# Shaping a minibinder against a cupin domain protein

The starting design is an 83-residue helical minibinder that lays its first helix across the loops and helices of a cupin type-2 domain-containing protein from Puia dinghuensis. All structures and effects on binding described here are computed, not measured, and may be mistaken.

Target sequence: MNKIIQTAPPLAGNAMGLTKGDFWVAEWQDPGGPPGPPRYIAPLHIHHKDDEAWYVLEGSLCVQSGDAIVEAHAGAGVFVPKGTPHTYWNPSQQKTRYLLIMTAKIYSLIRDIHEMTDRSPARLKALFEKYDSELLG

Starting binder: MDFYGFLIHNFIMQLYSLAQQAKKYGKKGSKEINKLYDEVTDEFVDKSVDYIEKNEPTEDEAYEELSKIMNKTSKEFIKKLKK

Folding the sequences together gives this model.
Amino acid sequence: MNKIIQTAPPLAGNAMGLTKGDFWVAEWQDPGGPPGPPRYIAPLHIHHKDDEAWYVLEGSLCVQSGDAIVEAHAGAGVFVPKGTPHTYWNPSQQKTRYLLIMTAKIYSLIRDIHEMTDRSPARLKALFEKYDSELLG
Amino acid sequence: MDFYGFLIHNFIMQLYSLAQQAKKYGKKGSKEINKLYDEVTDEFVDKSVDYIEKNEPTEDEAYEELSKIMNKTSKEFIKKLKK
Repeated sequence: MNKIIQTAPPLAGNAMGLTKGDFWVAEWQDPGGPPGPPRYIAPLHIHHKDDEAWYVLEGSLCVQSGDAIVEAHAGAGVFVPKGTPHTYWNPSQQKTRYLLIMTAKIYSLIRDIHEMTDRSPARLKALFEKYDSELLG
Repeated sequence: MDFYGFLIHNFIMQLYSLAQQAKKYGKKGSKEINKLYDEVTDEFVDKSVDYIEKNEPTEDEAYEELSKIMNKTSKEFIKKLKK
């Protein structure tokens, strides 16, 4: 029997999805920081077989996809197709709240990273490869 | 996966991003950078878990305090990377 899953608005740090479902949605925050070079929230990486998207609830988010950089503000989103190197950051000095929309495979990658006891670069790279993904450096 | 785990994970990925940038643009070799990364991530996790266990914070409180710990950790890491 399929269960309807509901969270209180906004998603209060919970991930919404099913272990064997198709996709997950998680809400995240980044506090911002002083002006300067990007403070990348994620290392430059690629998901070879999985799409990924962001939807901004408050503030703004920059996403680099290939050579393009886009800035999304509250009420807008960014979609990065599979096979595209990407990273993202909060360009402002203010808090950004956003949804991360990802496949169940990418959610499993993130969950496995959380459960690691050895988060060395070699182990992280191996874990990304397990999930058809690649840390670029 | 709980909220605290997701938060810690995101901050560790930011530290990895700093290591990645240092490998691409810095003077140090990858092996030395990986060692420094391992040291600062262990420190960040230890301090973050200690705070969470002692205080049982709300999500907003955890986000604020772990952000402070992360800011301190990243400054230390950048300093070591430039040495």

Along that first helix, the binder's Phe6 and Asn10 meet the target's Trp28, while its Met13, Tyr16 and Gln20 gather around the target's Pro43. The binder's second helix lies beside the target's Arg119 to Pro121, and its third reaches the target's Gln29 and Pro31. Each variant makes its swaps in the binder and is compared with the best design so far.

## 1. Asp38Val and Glu59Thr

Q: The binder's Asp38, in helix 2, rests against the target's Ser120, and Glu59, in helix 3, grazes the target's Ala12. What follows from Asp38Val with Glu59Thr?

A: Predicted binding is weaker, and the variant cannot be placed reliably on the target. Both new residues branch near the backbone, which may strain their helices, but their effects cannot be separated. The starting design stays.

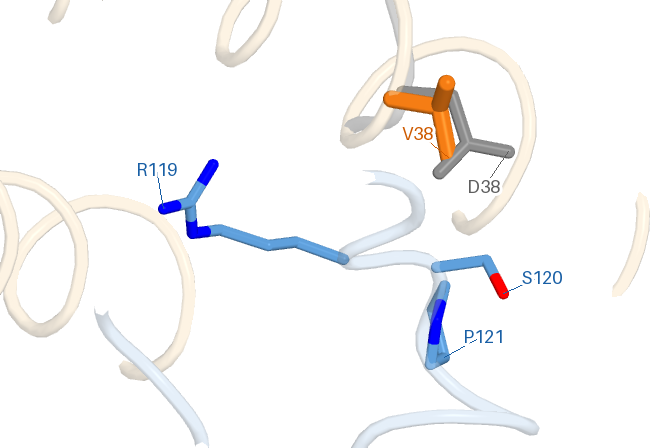
Asp38Val, laid onto the earlier pose, with the old side chain in gray, the new in orange and the target's Arg119, Ser120 and Pro121 in blue. Each close-up shows one of several predicted models, with close polar atoms joined by dashes; the discussion ignores those that don't recur across predictions.

## 2. Tyr16Gln and Ser17Lys

Q: In helix 1, the binder's Tyr16 lies against the target's Pro43, Pro121, Leu124 and Leu135 and hydrogen-bonds to the Gly137 backbone. Ser17 touches the target's Tyr40 and bonds to its Ala42 backbone. How do Tyr16Gln and Ser17Lys fare?

A: The variant is expected to be a weaker binder and is dropped. It docks differently, with Gln16 bonding to the target's Gln29 backbone and Lys17 just reaching its His114. Losing the ring, lengthening the serine, or both could have dislodged it.

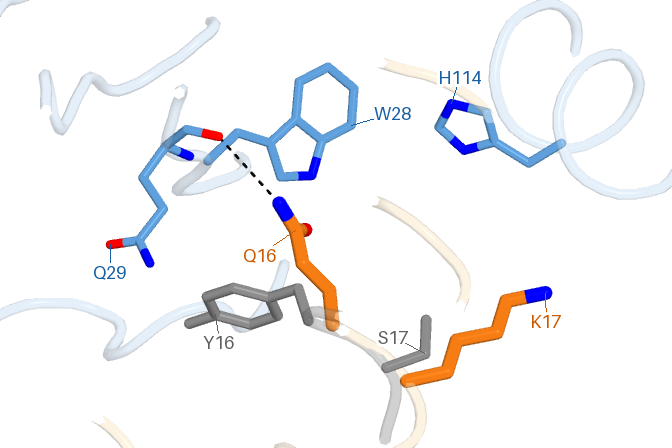
Tyr16Gln and Ser17Lys with the target's Trp28, Gln29 and His114, the old binder laid onto the new pose.

## 3. Asp2Ser and Tyr63Phe

Q: The binder's Asp2, in the opening loop, brushes the target's His114. Tyr63, in helix 3, contacts the target's Gln29 and Pro31 and hydrogen-bonds to the Gln29 backbone. What do Asp2Ser and Tyr63Phe do?

A: Predicted binding is much stronger, and both swaps are carried forward. Ser2 remains marginal, while Phe63 gives up the hydrogen bond and lies along the target's Gln29, Asp30 and Pro31. A ring without a hydroxyl may settle more closely there, though neither swap is tried alone.

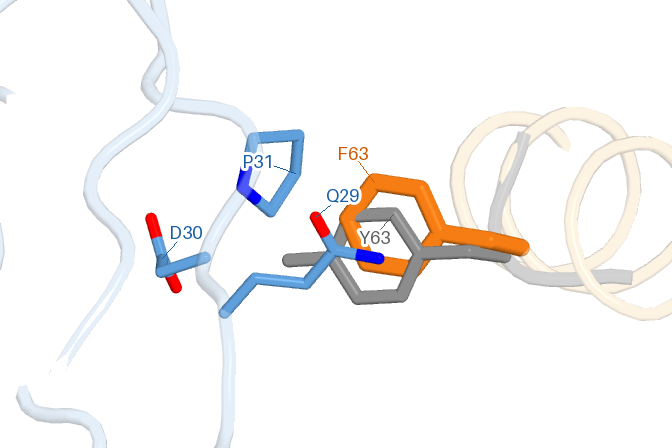
Tyr63Phe beside the target's Gln29, Asp30 and Pro31.

## 4. Asn10His

Q: The binder's Asn10, in helix 1, sits against the target's Trp28. What does Asn10His change?

A: The swap is expected to help and joins the best design so far. His10 hydrogen-bonds to the target's Asp30 and touches its Ile41. Elsewhere, the binder's Phe6 and His9 leave the target's Ile110 and gain contacts with its His114. Histidine probably suits this spot by offering both a flat surface and a donor for the carboxylate.

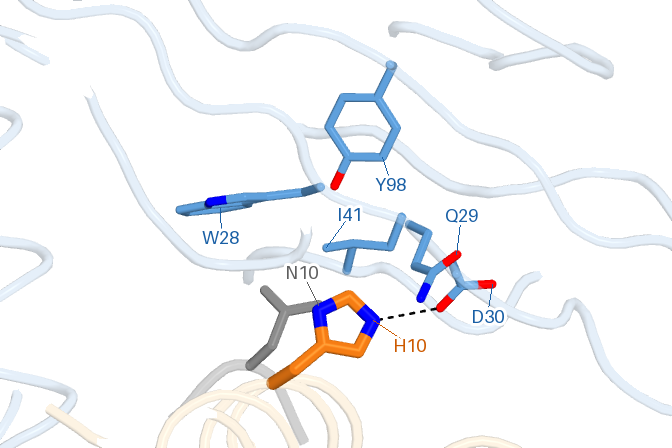
Asn10His among the target's Trp28, Asp30 and Ile41.

## 5. Met70Leu

Q: The binder's Met70, in helix 3, only skims the target's Arg39. Does Met70Leu matter?

A: Predicted binding is weaker, so methionine stays. Leu70 skims the same arginine, and the contacts do not explain the loss.

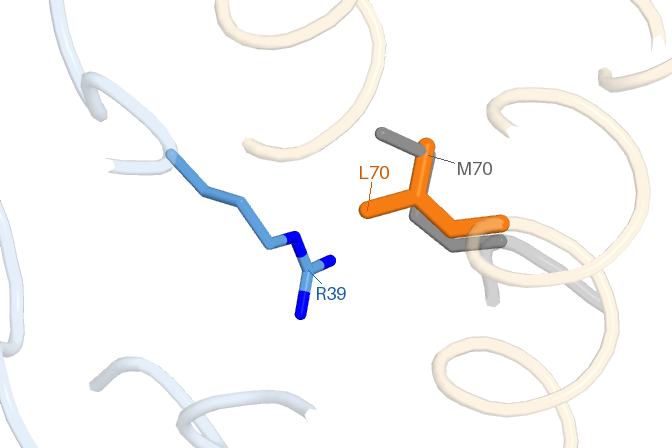
Met70Leu near the target's Arg39.

## 6. Gln14His

Q: The binder's Gln14, in helix 1, hydrogen-bonds to the target's Asp30 and Arg39 and touches its Ile41. What comes of Gln14His?

A: This swap is expected to hurt and is not kept. His14 leans on the target's Arg39 and bonds to its Tyr40 backbone, while the binder's Ser17 and Gln21 lose contacts with Tyr40. Glutamine's flexible amide can donate to an acid while accepting from an arginine, a bridge the stiffer ring seems unable to reproduce.

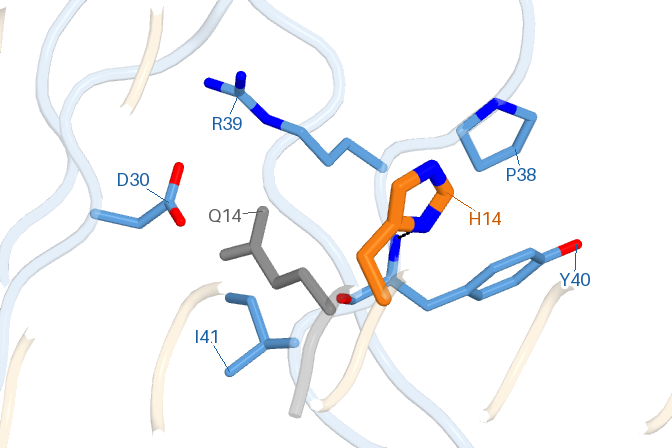
Gln14His with the target's Asp30, Arg39, Tyr40 and Ile41.

## 7. His9Asp

Q: The binder's His9, in helix 1, touches the target's His114 and hydrogen-bonds to the backbone of its His114 and Met116. How does His9Asp compare?

A: Predicted binding is about the same, and His9 remains. Asp9 bonds to the target's His114 and forms a salt bridge with its Arg119, but the backbone bonds are gone. A carboxylate cannot donate to backbone carbonyls, so the gain and loss may cancel.

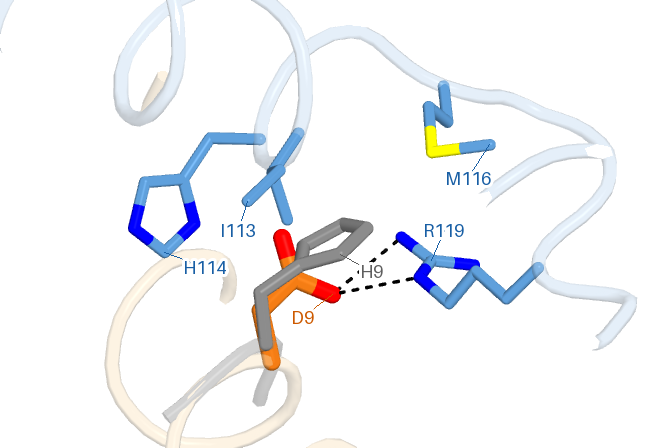
His9Asp near the target's His114, Met116 and Arg119.

## 8. Tyr16Ile

Q: The binder's Tyr16 spans the target's Pro43, Pro121, Leu124 and Leu135. What happens with Tyr16Ile?

A: The variant is expected to be a much weaker binder, and tyrosine stays. Ile16 reaches only the target's Pro43 and Leu124, and the binder's Met13 slips off Leu124. Being nonpolar is apparently not enough, since this broad patch seems to need the reach of a ring.

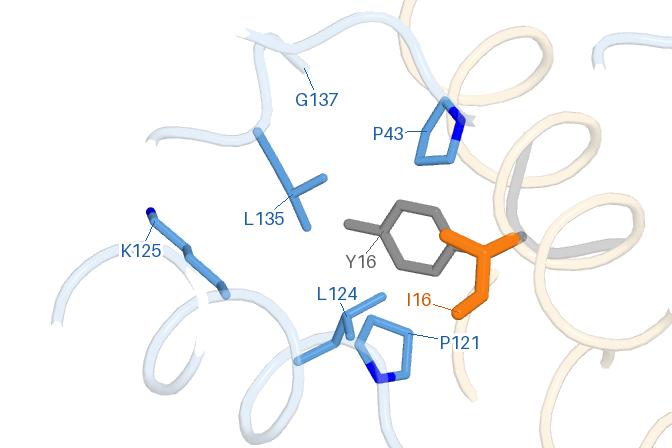
Tyr16Ile among the target's Pro43, Pro121, Leu124 and Leu135.

## 9. Ile12Val and Gln20Arg

Q: In helix 1, the binder's Ile12 leans on the target's Arg119. Gln20 contacts the target's Pro43, Leu44 and Gly137 and hydrogen-bonds to the backbone of Leu44 and Leu136. What is the effect of Ile12Val with Gln20Arg?

A: Together they are expected to hurt, and neither is kept. Val12 still meets the target's Arg119. Arg20 bonds to the backbone of the target's Leu136 and Gly137 but loses Leu44. That loss is a plausible cause, although the smaller valine may contribute.

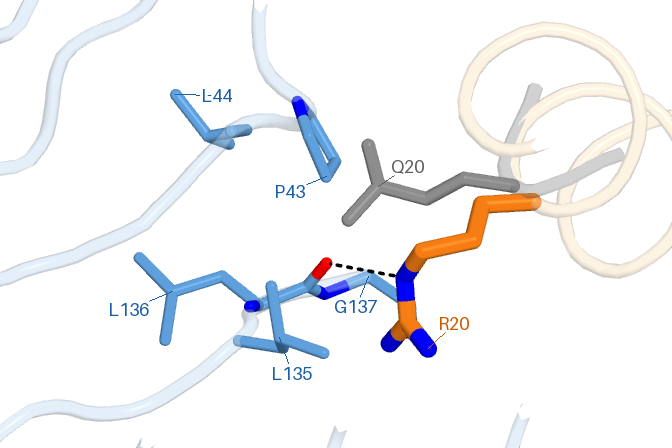
Gln20Arg beside the target's Pro43, Leu44, Leu136 and Gly137.

## 10. Gln20Lys

Q: The binder's Gln20 links the backbone of the target's Leu44 and Leu136. What does Gln20Lys do alone?

A: Predicted binding is weaker, so glutamine stays. Lys20 holds on to the target's Leu136 and Gly137 but leaves Pro43 and Leu44. Lysine and arginine only donate hydrogen bonds, whereas an amide also accepts them, which may be why both lose Leu44.

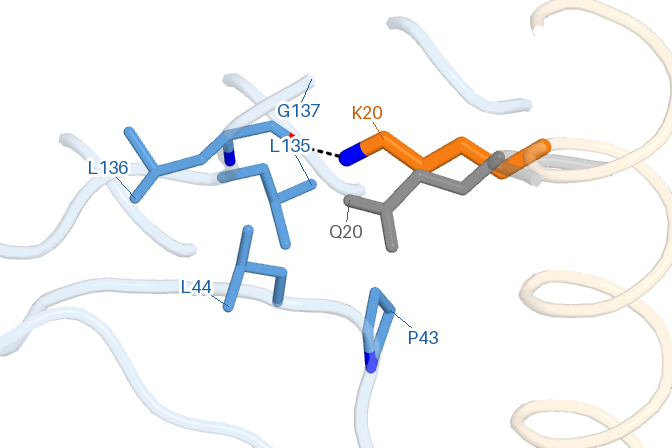
Gln20Lys with the target's Pro43, Leu44, Leu136 and Gly137.

## 11. Ser17Ile and Gln20Pro

Q: The binder's Ser17 now touches the target's Tyr40 and bonds to its backbone, about a helical turn from Gln20 and its bonds to the target's Leu44 and Leu136. Where do Ser17Ile and Gln20Pro lead?

A: Far weaker binding is predicted, with no dependable placement on the target, and both are discarded. Neither new side chain can hydrogen-bond, isoleucine adds bulk, and proline tends to break helices. Either swap could be responsible.

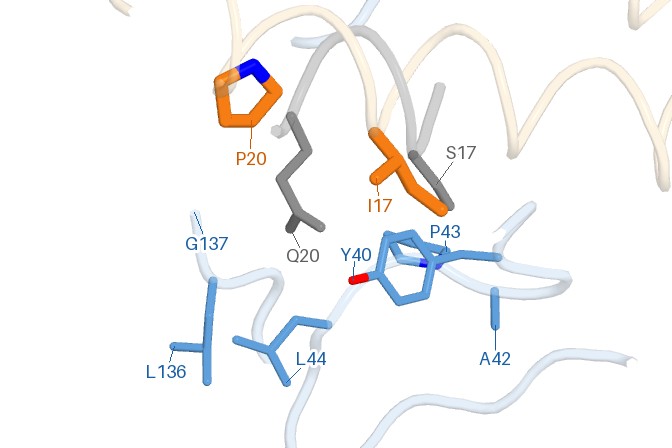
Ser17Ile and Gln20Pro near the target's Tyr40, Pro43, Leu44 and Leu136.

## 12. Ser74Leu

Q: The binder's Ser74, in helix 3, hydrogen-bonds to the target's Arg39. What about Ser74Leu?

A: It is expected to hurt badly, and serine is retained. Leu74 hardly meets the arginine, the binder's Gln14 also loses its bond to it, and the binder's His9 loses its bond to the target's His114 backbone. A bulky nonpolar group may unsettle this polar edge, with effects that spread along the interface.

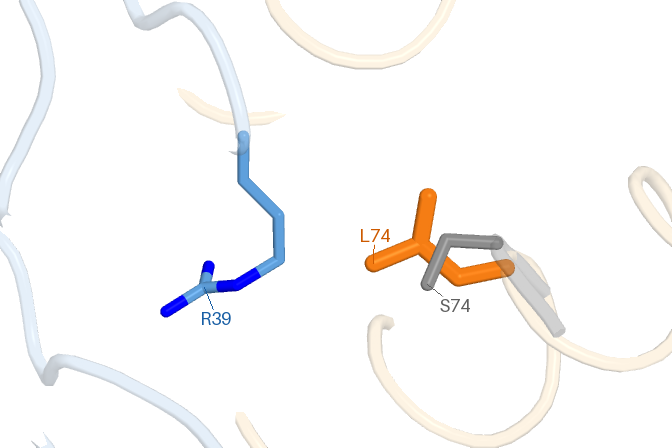
Ser74Leu beside the target's Arg39.

## 13. His9Asn

Q: The binder's His9 bonds to the backbone of the target's His114 and Met116. How does His9Asn fare?

A: The variant is expected to be a stronger binder and becomes the best design so far. Asn9 keeps those bonds and adds others to the target's Ile113 backbone and Arg119. Its amide can probably donate to carbonyls at the end of the target's helix while accepting from the arginine, combining what histidine and aspartate each offer.

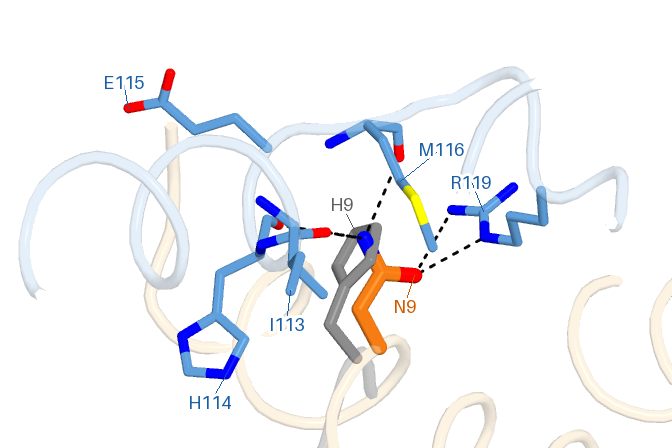
Asn9 from the His9Asn swap, with the target's Ile113, His114, Met116 and Arg119.

## 14. Phe11Tyr and Met13Leu

Q: In helix 1, the binder's Phe11 touches the target's Pro31, and Met13 sits among the target's Pro43, Ile113 and Leu124. What results from Phe11Tyr with Met13Leu?

A: Predicted binding hardly changes, and neither swap is adopted. Tyr11 only grazes the target's Pro31, Leu13 loses Leu124, and the binder's His10 and Gln14 lose their bonds to the target's Asp30. The contacts do not explain why this costs so little, but they caution against treating each bond as essential.

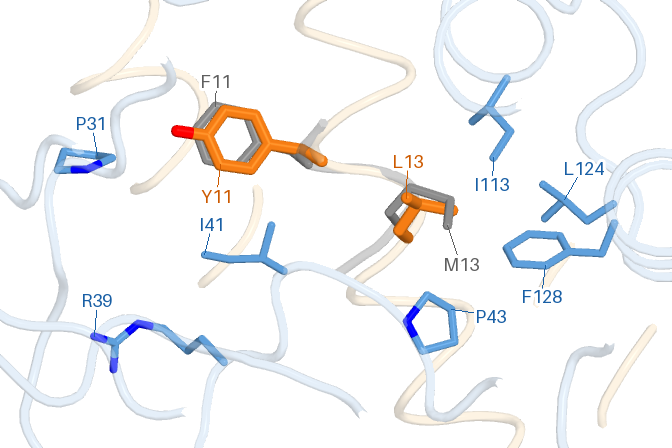
Met13Leu and Phe11Tyr with the target's Pro31, Pro43, Ile113 and Leu124.

## 15. Asp38Asn

Q: The binder's Asp38 now makes only faint contact with the target's Ser120 and Pro121. What does Asp38Asn bring?

A: No real change in binding is predicted, so aspartate stays. Asn38 is just as peripheral, suggesting that the charge matters little here.

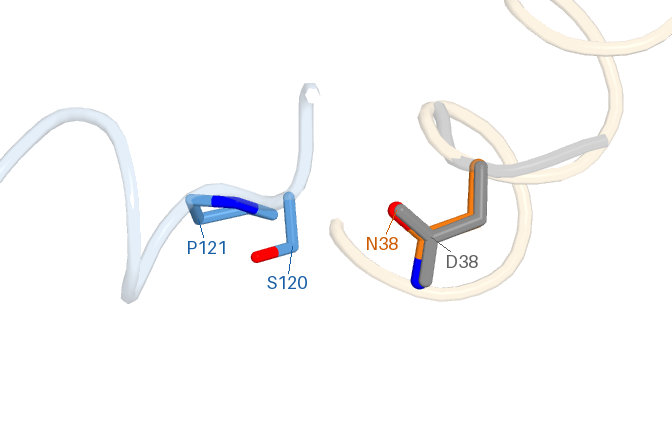
Asp38Asn near the target's Ser120 and Pro121.

## 16. Asn71Glu

Q: The binder's Asn71, in helix 3, touches the target's Pro34 and hydrogen-bonds to its Arg39. What follows from Asn71Glu?

A: The variant is expected to bind about as well and is not carried forward. Glu71 keeps the proline contact but forms no salt bridge, and both it and the binder's Gln14 are left without bonds to the target's Arg39. New contacts, including the binder's Gln21 bonding to the target's Tyr40, may compensate.

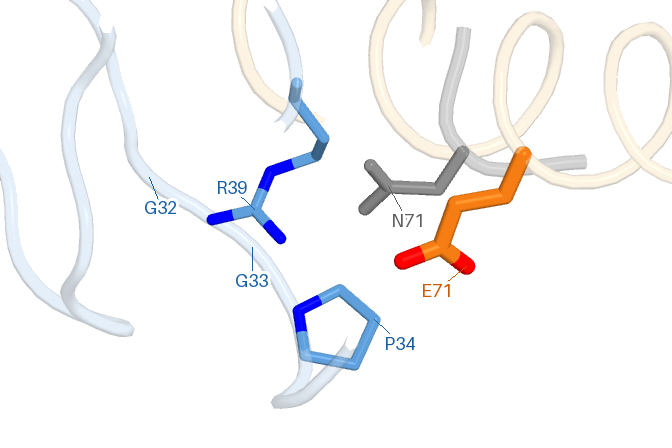
Asn71Glu with the target's Pro34 and Arg39.

## 17. Met1Tyr

Q: The binder's Met1, at the tip of the opening loop, rests on the target's His114 and Glu115. How does Met1Tyr compare?

A: Predicted binding stays level, and methionine remains. Tyr1 touches the target's Glu115 but not His114. A chain end is often mobile, which may leave a ring little to gain.

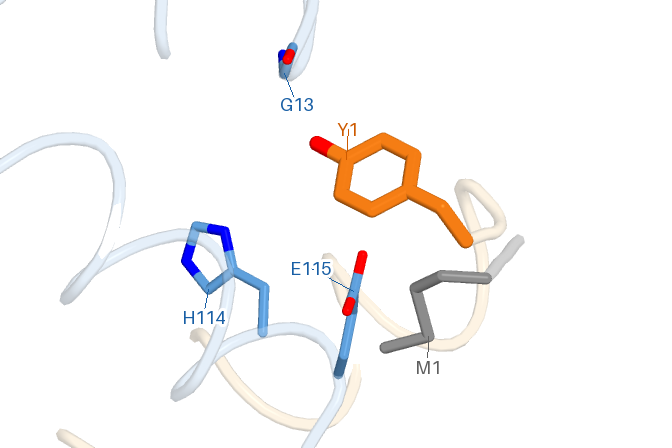
Met1Tyr beside the target's His114 and Glu115.

## 18. Gln21Arg

Q: The binder's Gln21, in helix 1, lies against the target's Tyr40. What is the effect of Gln21Arg?

A: It is expected neither to help nor to hurt, so Gln21 stays. Arg21 keeps the contact and adds a hydrogen bond to the same tyrosine. At the rim of an interface, such a bond may be worth little more than the bonds to water it replaces.

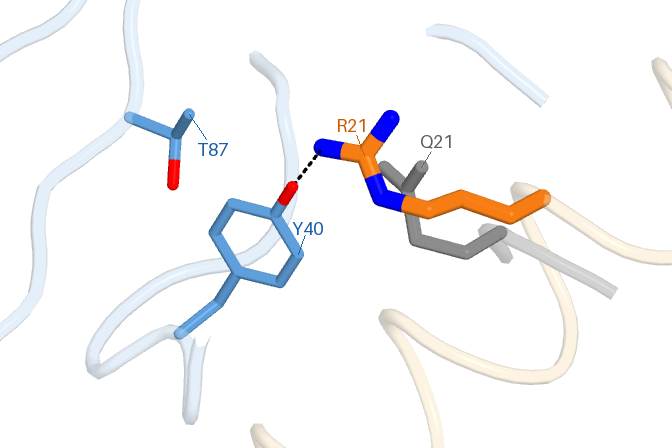
Gln21Arg near the target's Tyr40 and Thr87.

## 19. Ser17Trp

Q: The binder's Ser17 touches the target's Tyr40 and hydrogen-bonds to its backbone. What happens with Ser17Trp?

A: Predicted binding is far weaker, the complex has no trustworthy arrangement, and serine stays. The helix probably runs too close to the target's loop to admit tryptophan. This fits the poorer predictions for the paired swaps that put lysine or isoleucine here.

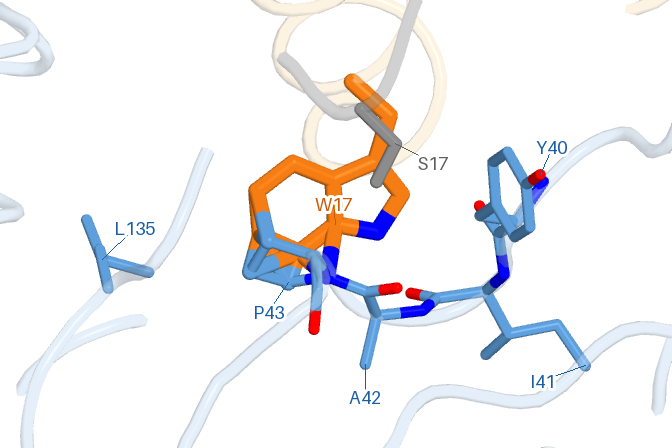
Ser17Trp with the target's Tyr40, Ile41, Ala42 and Pro43.

## The resulting design

The best design overall comes from variant 13 and carries Asp2Ser, His9Asn, Asn10His and Tyr63Phe. It is expected to be a much stronger binder than the start, and its interface is modelled with confidence.

Final binder: MSFYGFLINHFIMQLYSLAQQAKKYGKKGSKEINKLYDEVTDEFVDKSVDYIEKNEPTEDEAFEELSKIMNKTSKEFIKKLKK

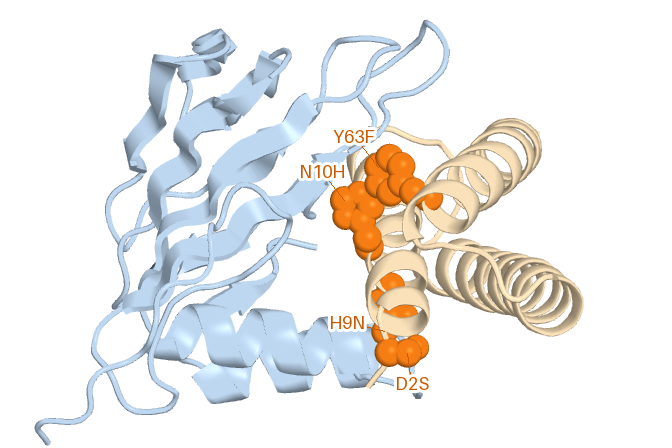
The whole final complex, with the target in pale blue, the binder in pale orange and side chains that differ from the start as orange spheres.

## What this target wants

The predictions favor a first helix that combines a nonpolar center with well-matched polar groups. The center is a large aromatic at binder position 16, covering the target's Pro43, Pro121, Leu124 and Leu135, with a nonpolar neighbor at 13. Around it they favor asparagine at 9 for the target's Ile113 to Arg119 stretch, histidine at 10 for its Trp28 and Asp30, glutamine at 14 for its Asp30 and Arg39, and glutamine at 20 for its Leu44 and Leu136 backbone. Position 17 appears to need a small residue such as serine.

On the binder's third helix, the predictions favor serine at 74 and methionine at 70, near the target's Arg39. Phenylalanine at 63 appears to suit the target's Gln29 to Pro31, although its gain is seen only together with serine at 2.

They disfavor shrinking position 16, adding bulk at 17, placing leucine at 70 or 74, histidine at 14, or long basic side chains or proline at 20. The single swaps tried at binder positions 1, 21, 38 and 71 leave predicted binding about the same, even where a hydrogen bond is added.